Biochemist: The target is an AlpA family transcriptional regulator from Enterobacterales: MPKTRSDLTEDSLIDLKYITNDSGFTAKYFYSLIKRGEFPIPIKLGRSSRWLLKDYSEWKARHIGRRDSRQRLK

The starting antibody Fv is: VH: QVQLVQSGAEVKKPGASVKVSCKASGYTFTDYIINWVRQAPGQGLEWMGEIFIKLDLTYYDEKFQGRVTMTRDTSISTAYMELSRLRSDDTAVYYCARDSVEDDSPDNYWGQGTTVTVSS VL: DIQMTQSPSFLSASVGDRVTITCRASQSVKSNLAWYQQKPEKAPKRLIYKASNLNSGVPSRFSGSGSGTEFTLTISSLQPEDFATYYCQQEQDPPYTFGQGTKLEIK

Computed backbone of the complex, before any changes:
């Protein structure tokens, strides 16, 4: 299957590799956020851990919202 | 004082499974990641996967998916790696290694290694 | 997956020499690159994390540099105890691949 975003919907399950590629942050960054309760906890599917794309997207939206107040800096 | 002590050497036949244990001491087990890395005789290091202990959050290298399971028992501070449907090319030393969730925290704690030999 | 290529695969040098080992990534790993030393029949030991930071207890003759796709490990004055195999590992994107290794032999 293609791995591009054009193949994904809000109900798609994504893995850690998708998140690190999309965000540019490391897995450790996300683990530290989960430890502090600041990132969605994954869904376990047998031996695999996954996130709903919508939950990740909502997390990103909150970060973009915080950044908007600071984007006026020149 | 941080220690990772692994289970002893194993000799297995093809098609069997092996489960290696890694007992942690001297730190808060649930705050850390355990990586599993193997090394075939005369070969380089091969990352197999990791488990974030606190949440039982796992990620495996695709080449081992379907054959590897990484688990932990927090009551005895022990991580496990199980590899099934063994083949002769799974003969290797298997290491567990602690890793921090913090980007700027150095970590240099490895288990002593567990030799798994797969032969007919 | 991100592929890591080390060069050289083998290196022969004398005590006191300056030694440089290079690691190249197939795509950017930013600064998320570690260096390991492994002596025969022992577990690897991390020397460098985040491309340029020395792990605790690592002698100052070791240094790391680089970012993106090209990285170096330098030993400024080779000592007899530095005989080992050296590995780079990218930590940007799982699976966290290792380079194939560089075996350093002392003349």
């Amino acid at each position: 299957m293609p791995k591009t975003r054009s193949d994904l919907t809000e109900d798609s399950l994504i893995d850690l590799k998708y998140i690190t590629n999309d965000s540019g942050f490391t897995a450790k960054y996300f683990y530290s956020l989960i430890k502090r309760g600041e990132f969605p906890i994954p869904i376990k599917l047998g031996r695999s851990s996954r996130w709903l794309l919508k939950d990740y997207s909502e997390w990103k939206a909150r970060h973009i919202g915080r950044r908007d107040s600071r984007q006026r800096l020149k | 004082q941080v220690q990772l002590v692994q289970s002893g050497a194993e000799v297995k036949k093809p098609g069997a499974s092996v489960k290696v244990s890694c007992k942690a001491s001297g730190y808060t087990f649930t705050d850390y990641i355990i990586n599993w890395v193997r090394q075939a005789p005369g070969q380089g290091l091969e990352w197999m996967g990791e488990i974030f202990i606190k949440l039982d959050l796992t990620y495996y290298d695709e080449k081992f998916q379907g054959r590897v399971t990484m688990t932990r028992d927090t009551s005895i501070s022990t991580a496990y790696m199980e590899l099934s449907r063994l083949r002769s090319d799974d003969t290797a030393v298997y290491y567990c290694a602690r890793d921090s969730v913090e980007d700027d925290s150095p970590d240099n704690y490895w288990g002593q290694g567990t030799t798994v030999t797969v032969s007919s | 997956d991100i592929q890591m290529t080390q060069s050289p695969s083998f290196l022969s040098a004398s005590v006191g020499d300056r030694v440089t080992i290079t690691c190249r990534a197939s795509q950017s790993v930013k600064s998320n690159l570690a260096w390991y030393q492994q002596k025969p029949e022992k577990a690897p030991k991390r020397l460098i994390y985040k491309a340029s930071n020395l792990n605790s207890g690592v002698p100052s003759r070791f240094s790391g540099s680089g970012s993106g796709t090209e990285f170096t490990l330098t030993i400024s004055s080779l000592q007899p105890e530095d005989f080992a195999t050296y590995y780079c590992q990218q930590e940007q994107d799982p699976p966290y691949t290792f380079g194939q290794g560089t075996k350093l032999e002392i003349k």

How does it sit?

Structural biologist: The structures and binding changes here are computed predictions, not observations. Numbering runs sequentially along each chain; antibody residues carry VH or VL, and the rest are the target's.

VH Ile33, VH Glu50, VH Phe52, VH Leu57 and VH Val101 gather around Tyr31 on a target helix. Nearby, VH Asp99 forms a salt bridge with Lys28. CDR-H2 extends toward Lys44 and Arg47, while CDR-L3 lies against Leu16, Lys17 and Thr20.

Biochemist: Which way does VL Glu91→Asp shift affinity?

Structural biologist: Neither way; predicted affinity is about unchanged. Both acids only graze Thr26 from CDR-L3, so shortening the side chain has little to disturb. The start remains our baseline, the best design so far.

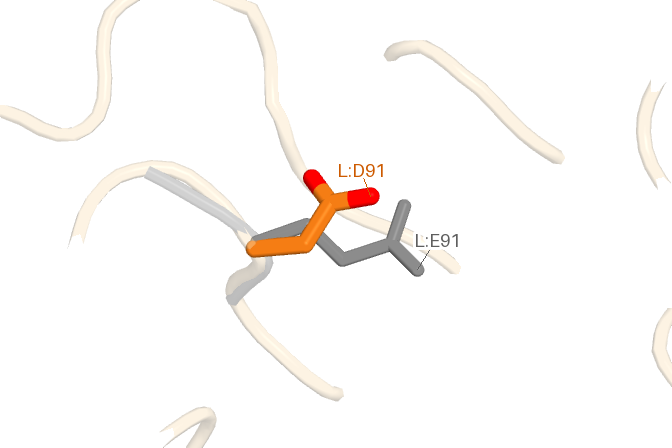
VL Glu91→Asp, old side chain gray and new orange, with no target residue, otherwise blue, close enough to draw. Here and below, any dashes link polar atoms that lie close in one sampled model; the text follows the consensus of the predictions, so the two can differ.

Biochemist: Summarise the consequence of VL Glu91→Ser.

Structural biologist: Essentially unaltered binding in the model. Serine also just brushes Thr26, suggesting that the charge here matters little. The baseline stays.

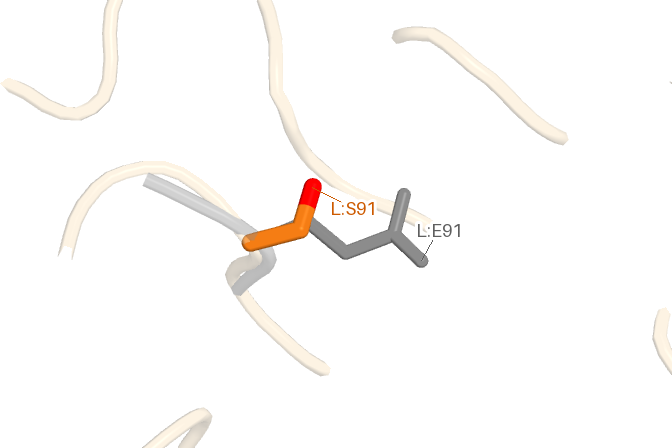
VL Glu91→Ser, with no target residue near enough to show.

Biochemist: Consider VH Asp99→Trp. Does it raise, lower or preserve binding?

Structural biologist: Lowers it, by prediction, so the aspartate stays. Tryptophan cannot replace the salt bridge from CDR-H3 to Lys28, and its bulk may be hard to fit, though the mutant's pose is too uncertain to tell.

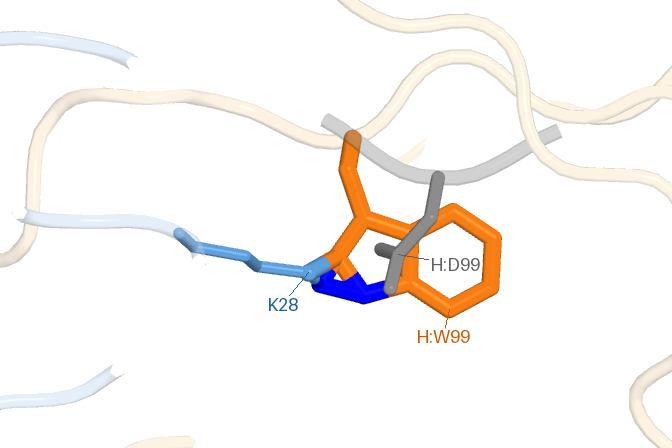
VH Asp99→Trp beside target Lys28.

Biochemist: Does VH Val101→Pro with VL Pro95→Gln compromise binding?

Structural biologist: No, predicted binding is about the same, and neither swap is kept. VH position 101 trades packing on Tyr31 for glancing contact with Lys28, Tyr31 and Ser32. VL position 95 hardly reaches Lys17 either way.

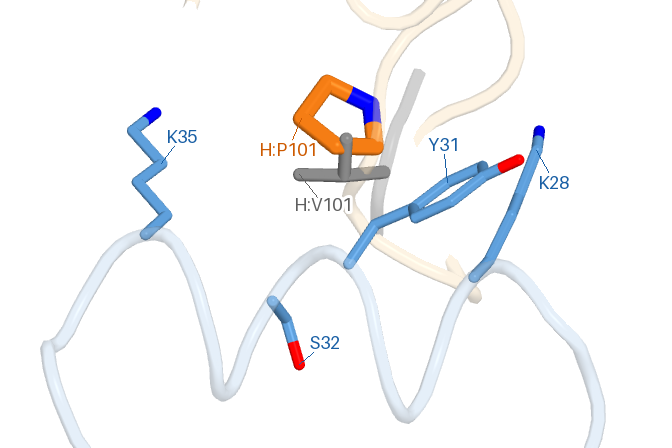
VH Val101→Pro with target Lys28, Tyr31, Ser32 and Lys35.

Biochemist: Predict the direction for VH Asp103→Glu.

Structural biologist: Upward; affinity is expected to rise. The CDR-H3 aspartate only skims Thr26 and Lys28, whereas glutamate packs against both and hydrogen-bonds to Thr26. An extra methylene apparently supplies the reach without changing the charge. This mutant becomes the baseline.

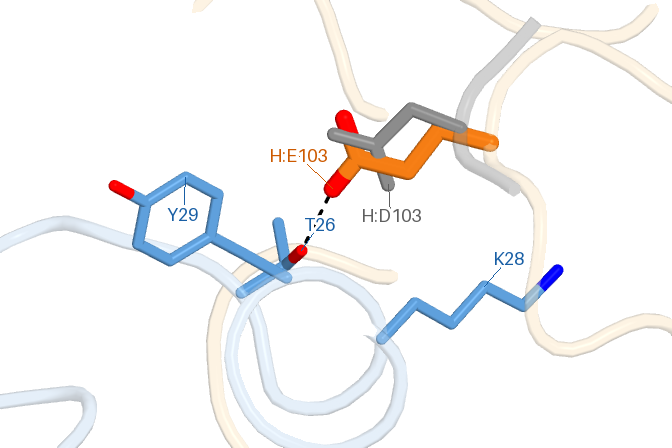
VH Asp103→Glu with target Thr26, Lys28 and Tyr29.

Biochemist: What follows from VL Pro94→Leu?

Structural biologist: Enhanced predicted binding, and the swap carries forward. Proline rests against Lys17 and Thr20; leucine lies against Leu16 instead, keeping the backbone hydrogen bond to Lys17. That hydrophobic pairing seems to outweigh losing VH Tyr59's contact with Leu16 and VL Gln92's hydrogen bond to the Gly24 backbone.

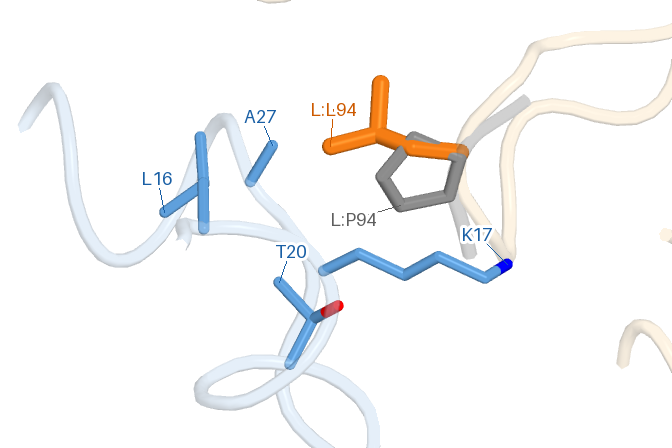
VL Pro94→Leu with target Leu16, Lys17, Thr20 and Ala27.

Biochemist: Does VH Asp31→Gln with VL Leu94→Val raise, lower or preserve binding?

Structural biologist: Lowers it sharply in the model, so the baseline holds. The CDR-H1 glutamine hydrogen-bonds to Lys35, which aspartate scarcely reached. But the shorter valine packs against Lys17, leaving Leu16 to VH Tyr59, and VH Asp56 loses a salt bridge to Lys44. Those losses may explain the drop, but neither swap is tested alone.

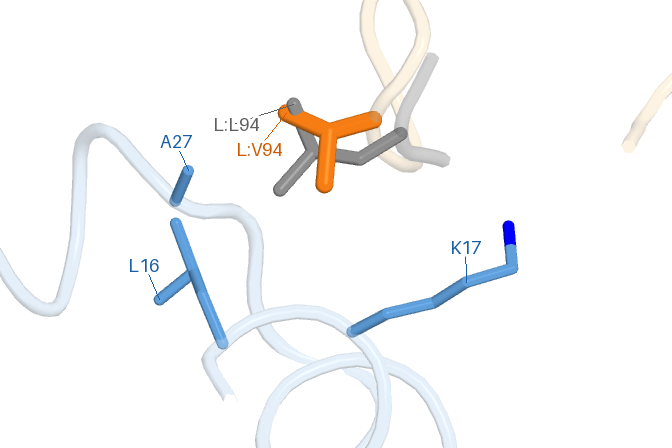
VL Leu94→Val with target Leu16, Lys17 and Ala27.

Biochemist: Tell me if VH Leu55→His with VH Tyr59→Lys compromises binding.

Structural biologist: Yes, predicted binding suffers, and both CDR-H2 swaps are dropped. Histidine keeps the Ile34 contact and adds Ile41; lysine exchanges packing on Lys17 for a salt bridge to Asp15. VH Glu102 also gains a bridge to Lys35, while VH Thr69 leaves Arg47. With such apparent gains, the contacts don't explain the decline.

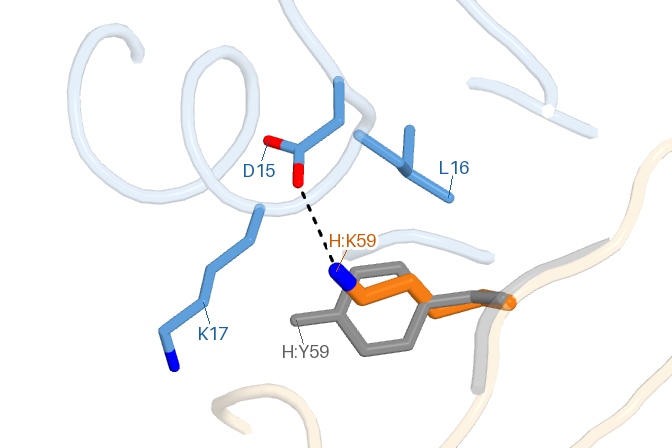
VH Tyr59→Lys with target Asp15, Leu16 and Lys17.

Biochemist: Where does affinity go with VH Leu57→Phe and VL Leu94→Tyr?

Structural biologist: Downward, by prediction; both leucines stay. Phenylalanine gains Leu16 but gives up Pro42, and tyrosine adds packing on Lys17 and Ala27 and a hydrogen bond to Tyr31. However, VH Thr58 loses hydrogen bonds to Lys44 and Ser49, and the bonds around Arg47 rearrange. The larger rings may displace CDR-H2.

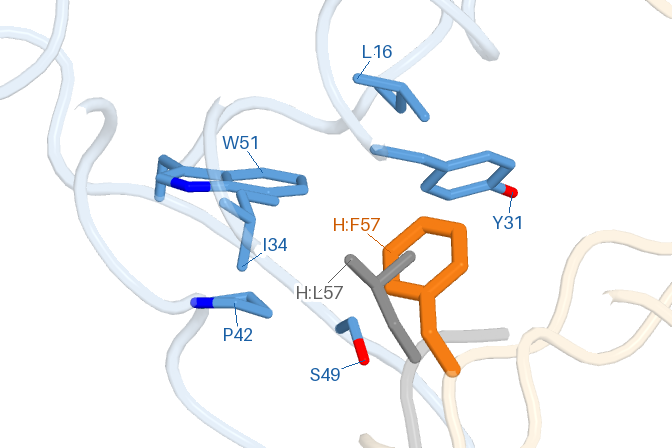
VH Leu57→Phe with target Leu16, Tyr31, Pro42, Ser49 and Trp51.

Biochemist: Sum up the VL Asp93→Ile mutant.

Structural biologist: Reduced computed binding, so it is set aside. The baseline's aspartate forms a salt bridge with Lys17; isoleucine rests on Asn21 instead. The VL Leu94 backbone bond to Lys17 and the VH Asp56 bridge to Lys44 also go. VL Gln92 regains Gly24, apparently too little compensation.

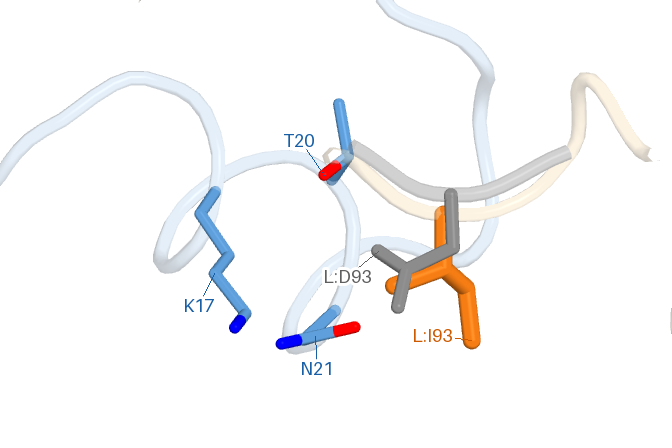
VL Asp93→Ile with target Lys17, Thr20 and Asn21.

Biochemist: Consider VH Glu102→Gln. Is binding raised, lowered or preserved?

Structural biologist: Lowered, the model says, leaving the baseline unchanged. Glutamate only brushes Lys28 and Ser32, and glutamine makes no lasting contact, so direct contacts explain little. Perhaps the negative charge attracts this lysine-rich helix from a distance.

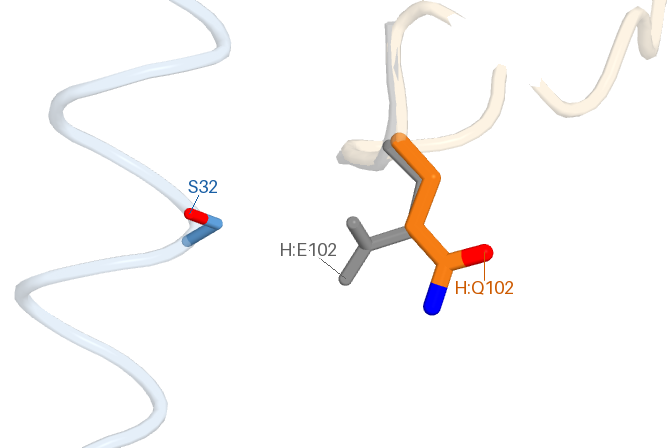
VH Glu102→Gln near target Ser32.

Biochemist: Is binding compromised by VH Leu55→Lys with VH Val101→Ala?

Structural biologist: Yes, severely in the prediction, and neither is kept. The original side chains lie against Ile34 and Tyr31, respectively. The mutant cannot be placed reliably, but adding positive charge near a basic helix while trimming hydrophobic contact is plausibly costly.

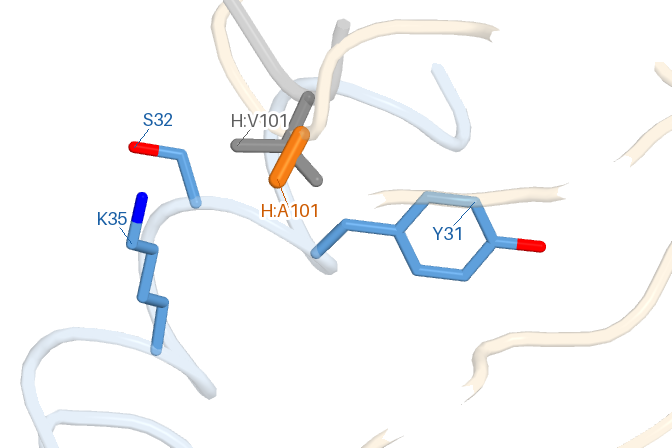
VH Val101→Ala, laid onto the baseline's pose, with target Tyr31, Ser32 and Lys35.

Biochemist: Which direction for VH Asp99→Gln?

Structural biologist: Steeply downward in predicted affinity, so aspartate remains. Glutamine still touches Lys28, but the salt bridge disappears, along with VH Ser100's backbone hydrogen bond to that lysine. Taken with the tryptophan mutant, this suggests the position needs its charge.

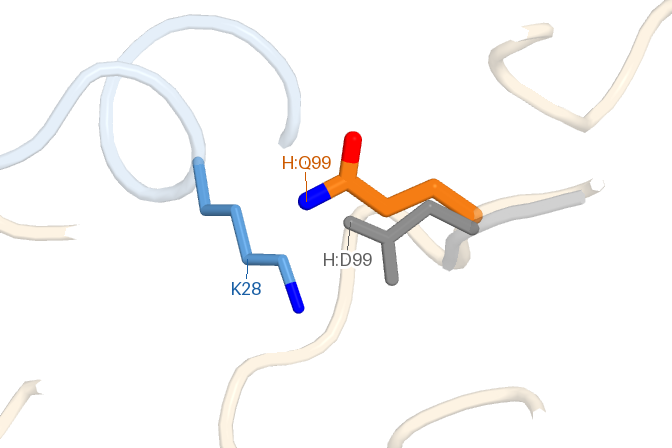
VH Asp99→Gln beside target Lys28.

Biochemist: What is the consequence of VH Glu50→Ile with VH Leu57→Val?

Structural biologist: Enhanced modelled binding, making this the baseline. Isoleucine gives up glutamate's hydrogen bond and packing with Tyr31. Valine retains Tyr31, Pro42 and Trp51 but loses Ser49. Elsewhere, VH Tyr59 gains Asp15, VL Gln92 regains Gly24, and VL Asp93 trades its Lys17 bridge for packing on Thr20. These mixed changes don't clearly explain the gain, and neither swap can take sole credit.

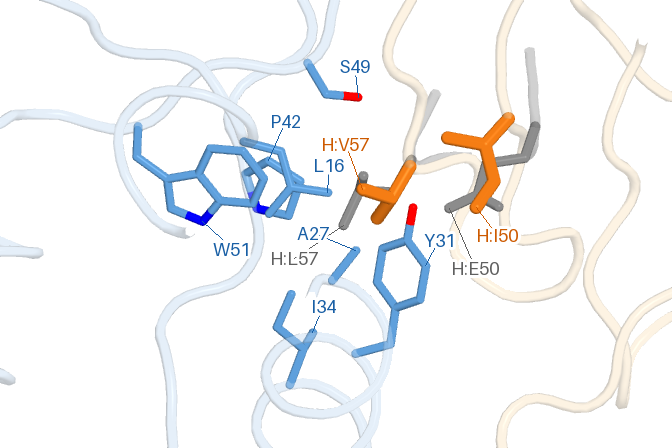
VH Leu57→Val and VH Glu50→Ile with target residues including Tyr31, Pro42, Ser49 and Trp51.

Biochemist: Take VH Ile50→Glu with VH Leu55→Ala. Do they raise, lower or preserve binding?

Structural biologist: They raise predicted binding, and both carry forward. The restored glutamate recovers its hydrogen bond and packing with Tyr31. Alanine meets Ile41, where leucine met Ile34 and Lys35. VH Phe52 now reaches Ile34, and VH Asp31 and VH Lys54 reach Lys35, although losses include VL Asp1's bridge to Lys17. A smaller side chain may let its neighbours settle closer, but that cannot be separated from the glutamate's return.

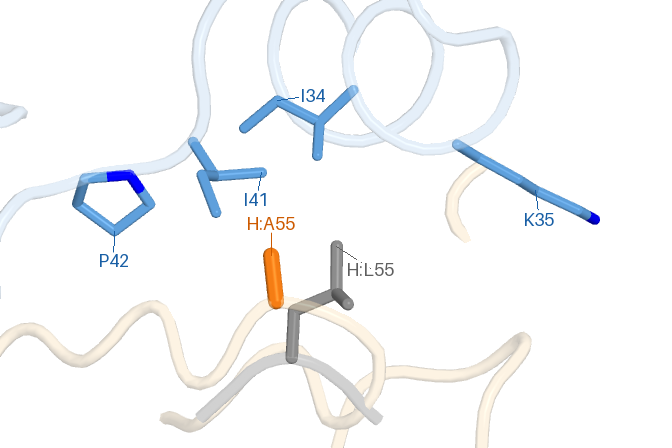
VH Leu55→Ala with target Ile34, Lys35, Ile41 and Pro42.

Biochemist: Does VH Phe52→Ala with VH Asp56→Lys compromise binding?

Structural biologist: Yes, it is expected to weaken, so the baseline stands. Alanine keeps Tyr31 but loses Ile34. Lysine forfeits aspartate's salt bridge to Lys44 and backbone bonds to Lys44 and Ser49. Charge repulsion and the missing ring could both contribute, despite VH Ala55 picking up Ile34.

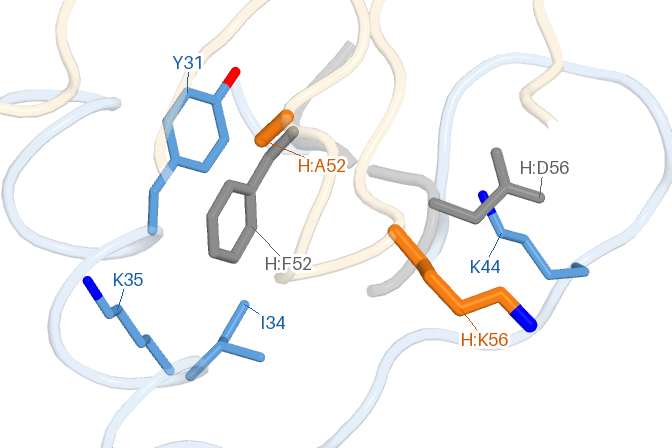
VH Asp56→Lys and VH Phe52→Ala with target Tyr31, Ile34, Lys35 and Lys44.

Biochemist: Predict the shift for VH Phe52→Ile with VL Leu94→Tyr.

Structural biologist: Far downward in computed affinity; neither is adopted. The swaps replace the ring against Tyr31 and Ile34 and the leucine against Leu16. Both patches may fit poorly, but without a dependable pose the new contacts are unknown.

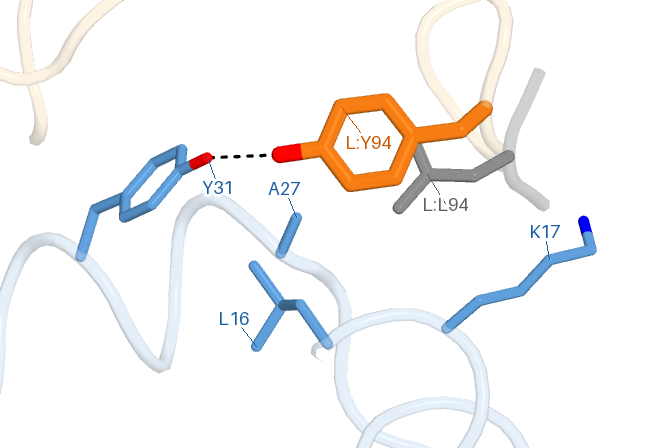
VL Leu94→Tyr with target Leu16, Lys17, Ala27 and Tyr31.

Biochemist: Which design comes out best overall?

Structural biologist: The one carrying VH Leu55→Ala, VH Leu57→Val, VH Asp103→Glu and VL Pro94→Leu. It has a confidently modelled interface and is predicted to bind far better than the start: VH: QVQLVQSGAEVKKPGASVKVSCKASGYTFTDYIINWVRQAPGQGLEWMGEIFIKADVTYYDEKFQGRVTMTRDTSISTAYMELSRLRSDDTAVYYCARDSVEEDSPDNYWGQGTTVTVSS VL: DIQMTQSPSFLSASVGDRVTITCRASQSVKSNLAWYQQKPEKAPKRLIYKASNLNSGVPSRFSGSGSGTEFTLTISSLQPEDFATYYCQQEQDLPYTFGQGTKLEIK

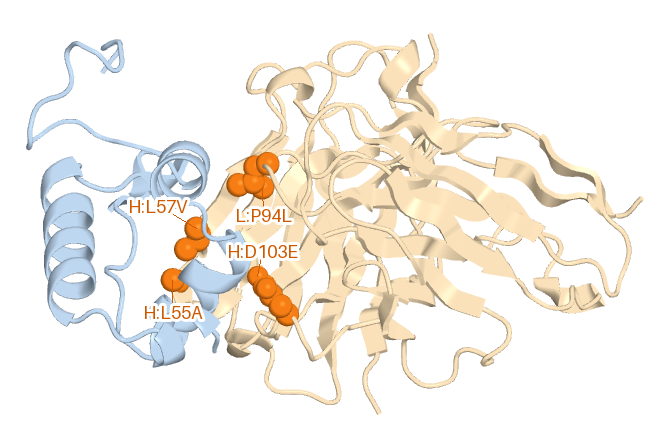
The whole final complex, target pale blue and binder pale orange, with side chains that differ from the start as orange spheres.

Biochemist: So what does this target want from a binder?

Structural biologist: The predictions favor acids facing its lysines: above all VH Asp99 at Lys28, along with VL Asp93 at Lys17 and probably VH Asp56 at Lys44. They also favor VH Glu103, long enough to reach Thr26, and keeping VH Glu102 charged.

Around Tyr31, the favored arrangement combines a hydrogen bond from VH Glu50 with hydrophobic packing from VH Phe52 and VH Val57. Small VH Ala55 sits at Ile41, and VL Leu94 covers Leu16. The CDR-H2 preferences come from paired swaps, so they are individually less certain.

VL position 91 tolerates the smaller polar residues tried. The predictions argue against neutralising the acids near the lysines, and against combinations that add lysine to CDR-H2, remove the VH Phe52 ring, or put aromatic bulk at VH position 57 and VL position 94.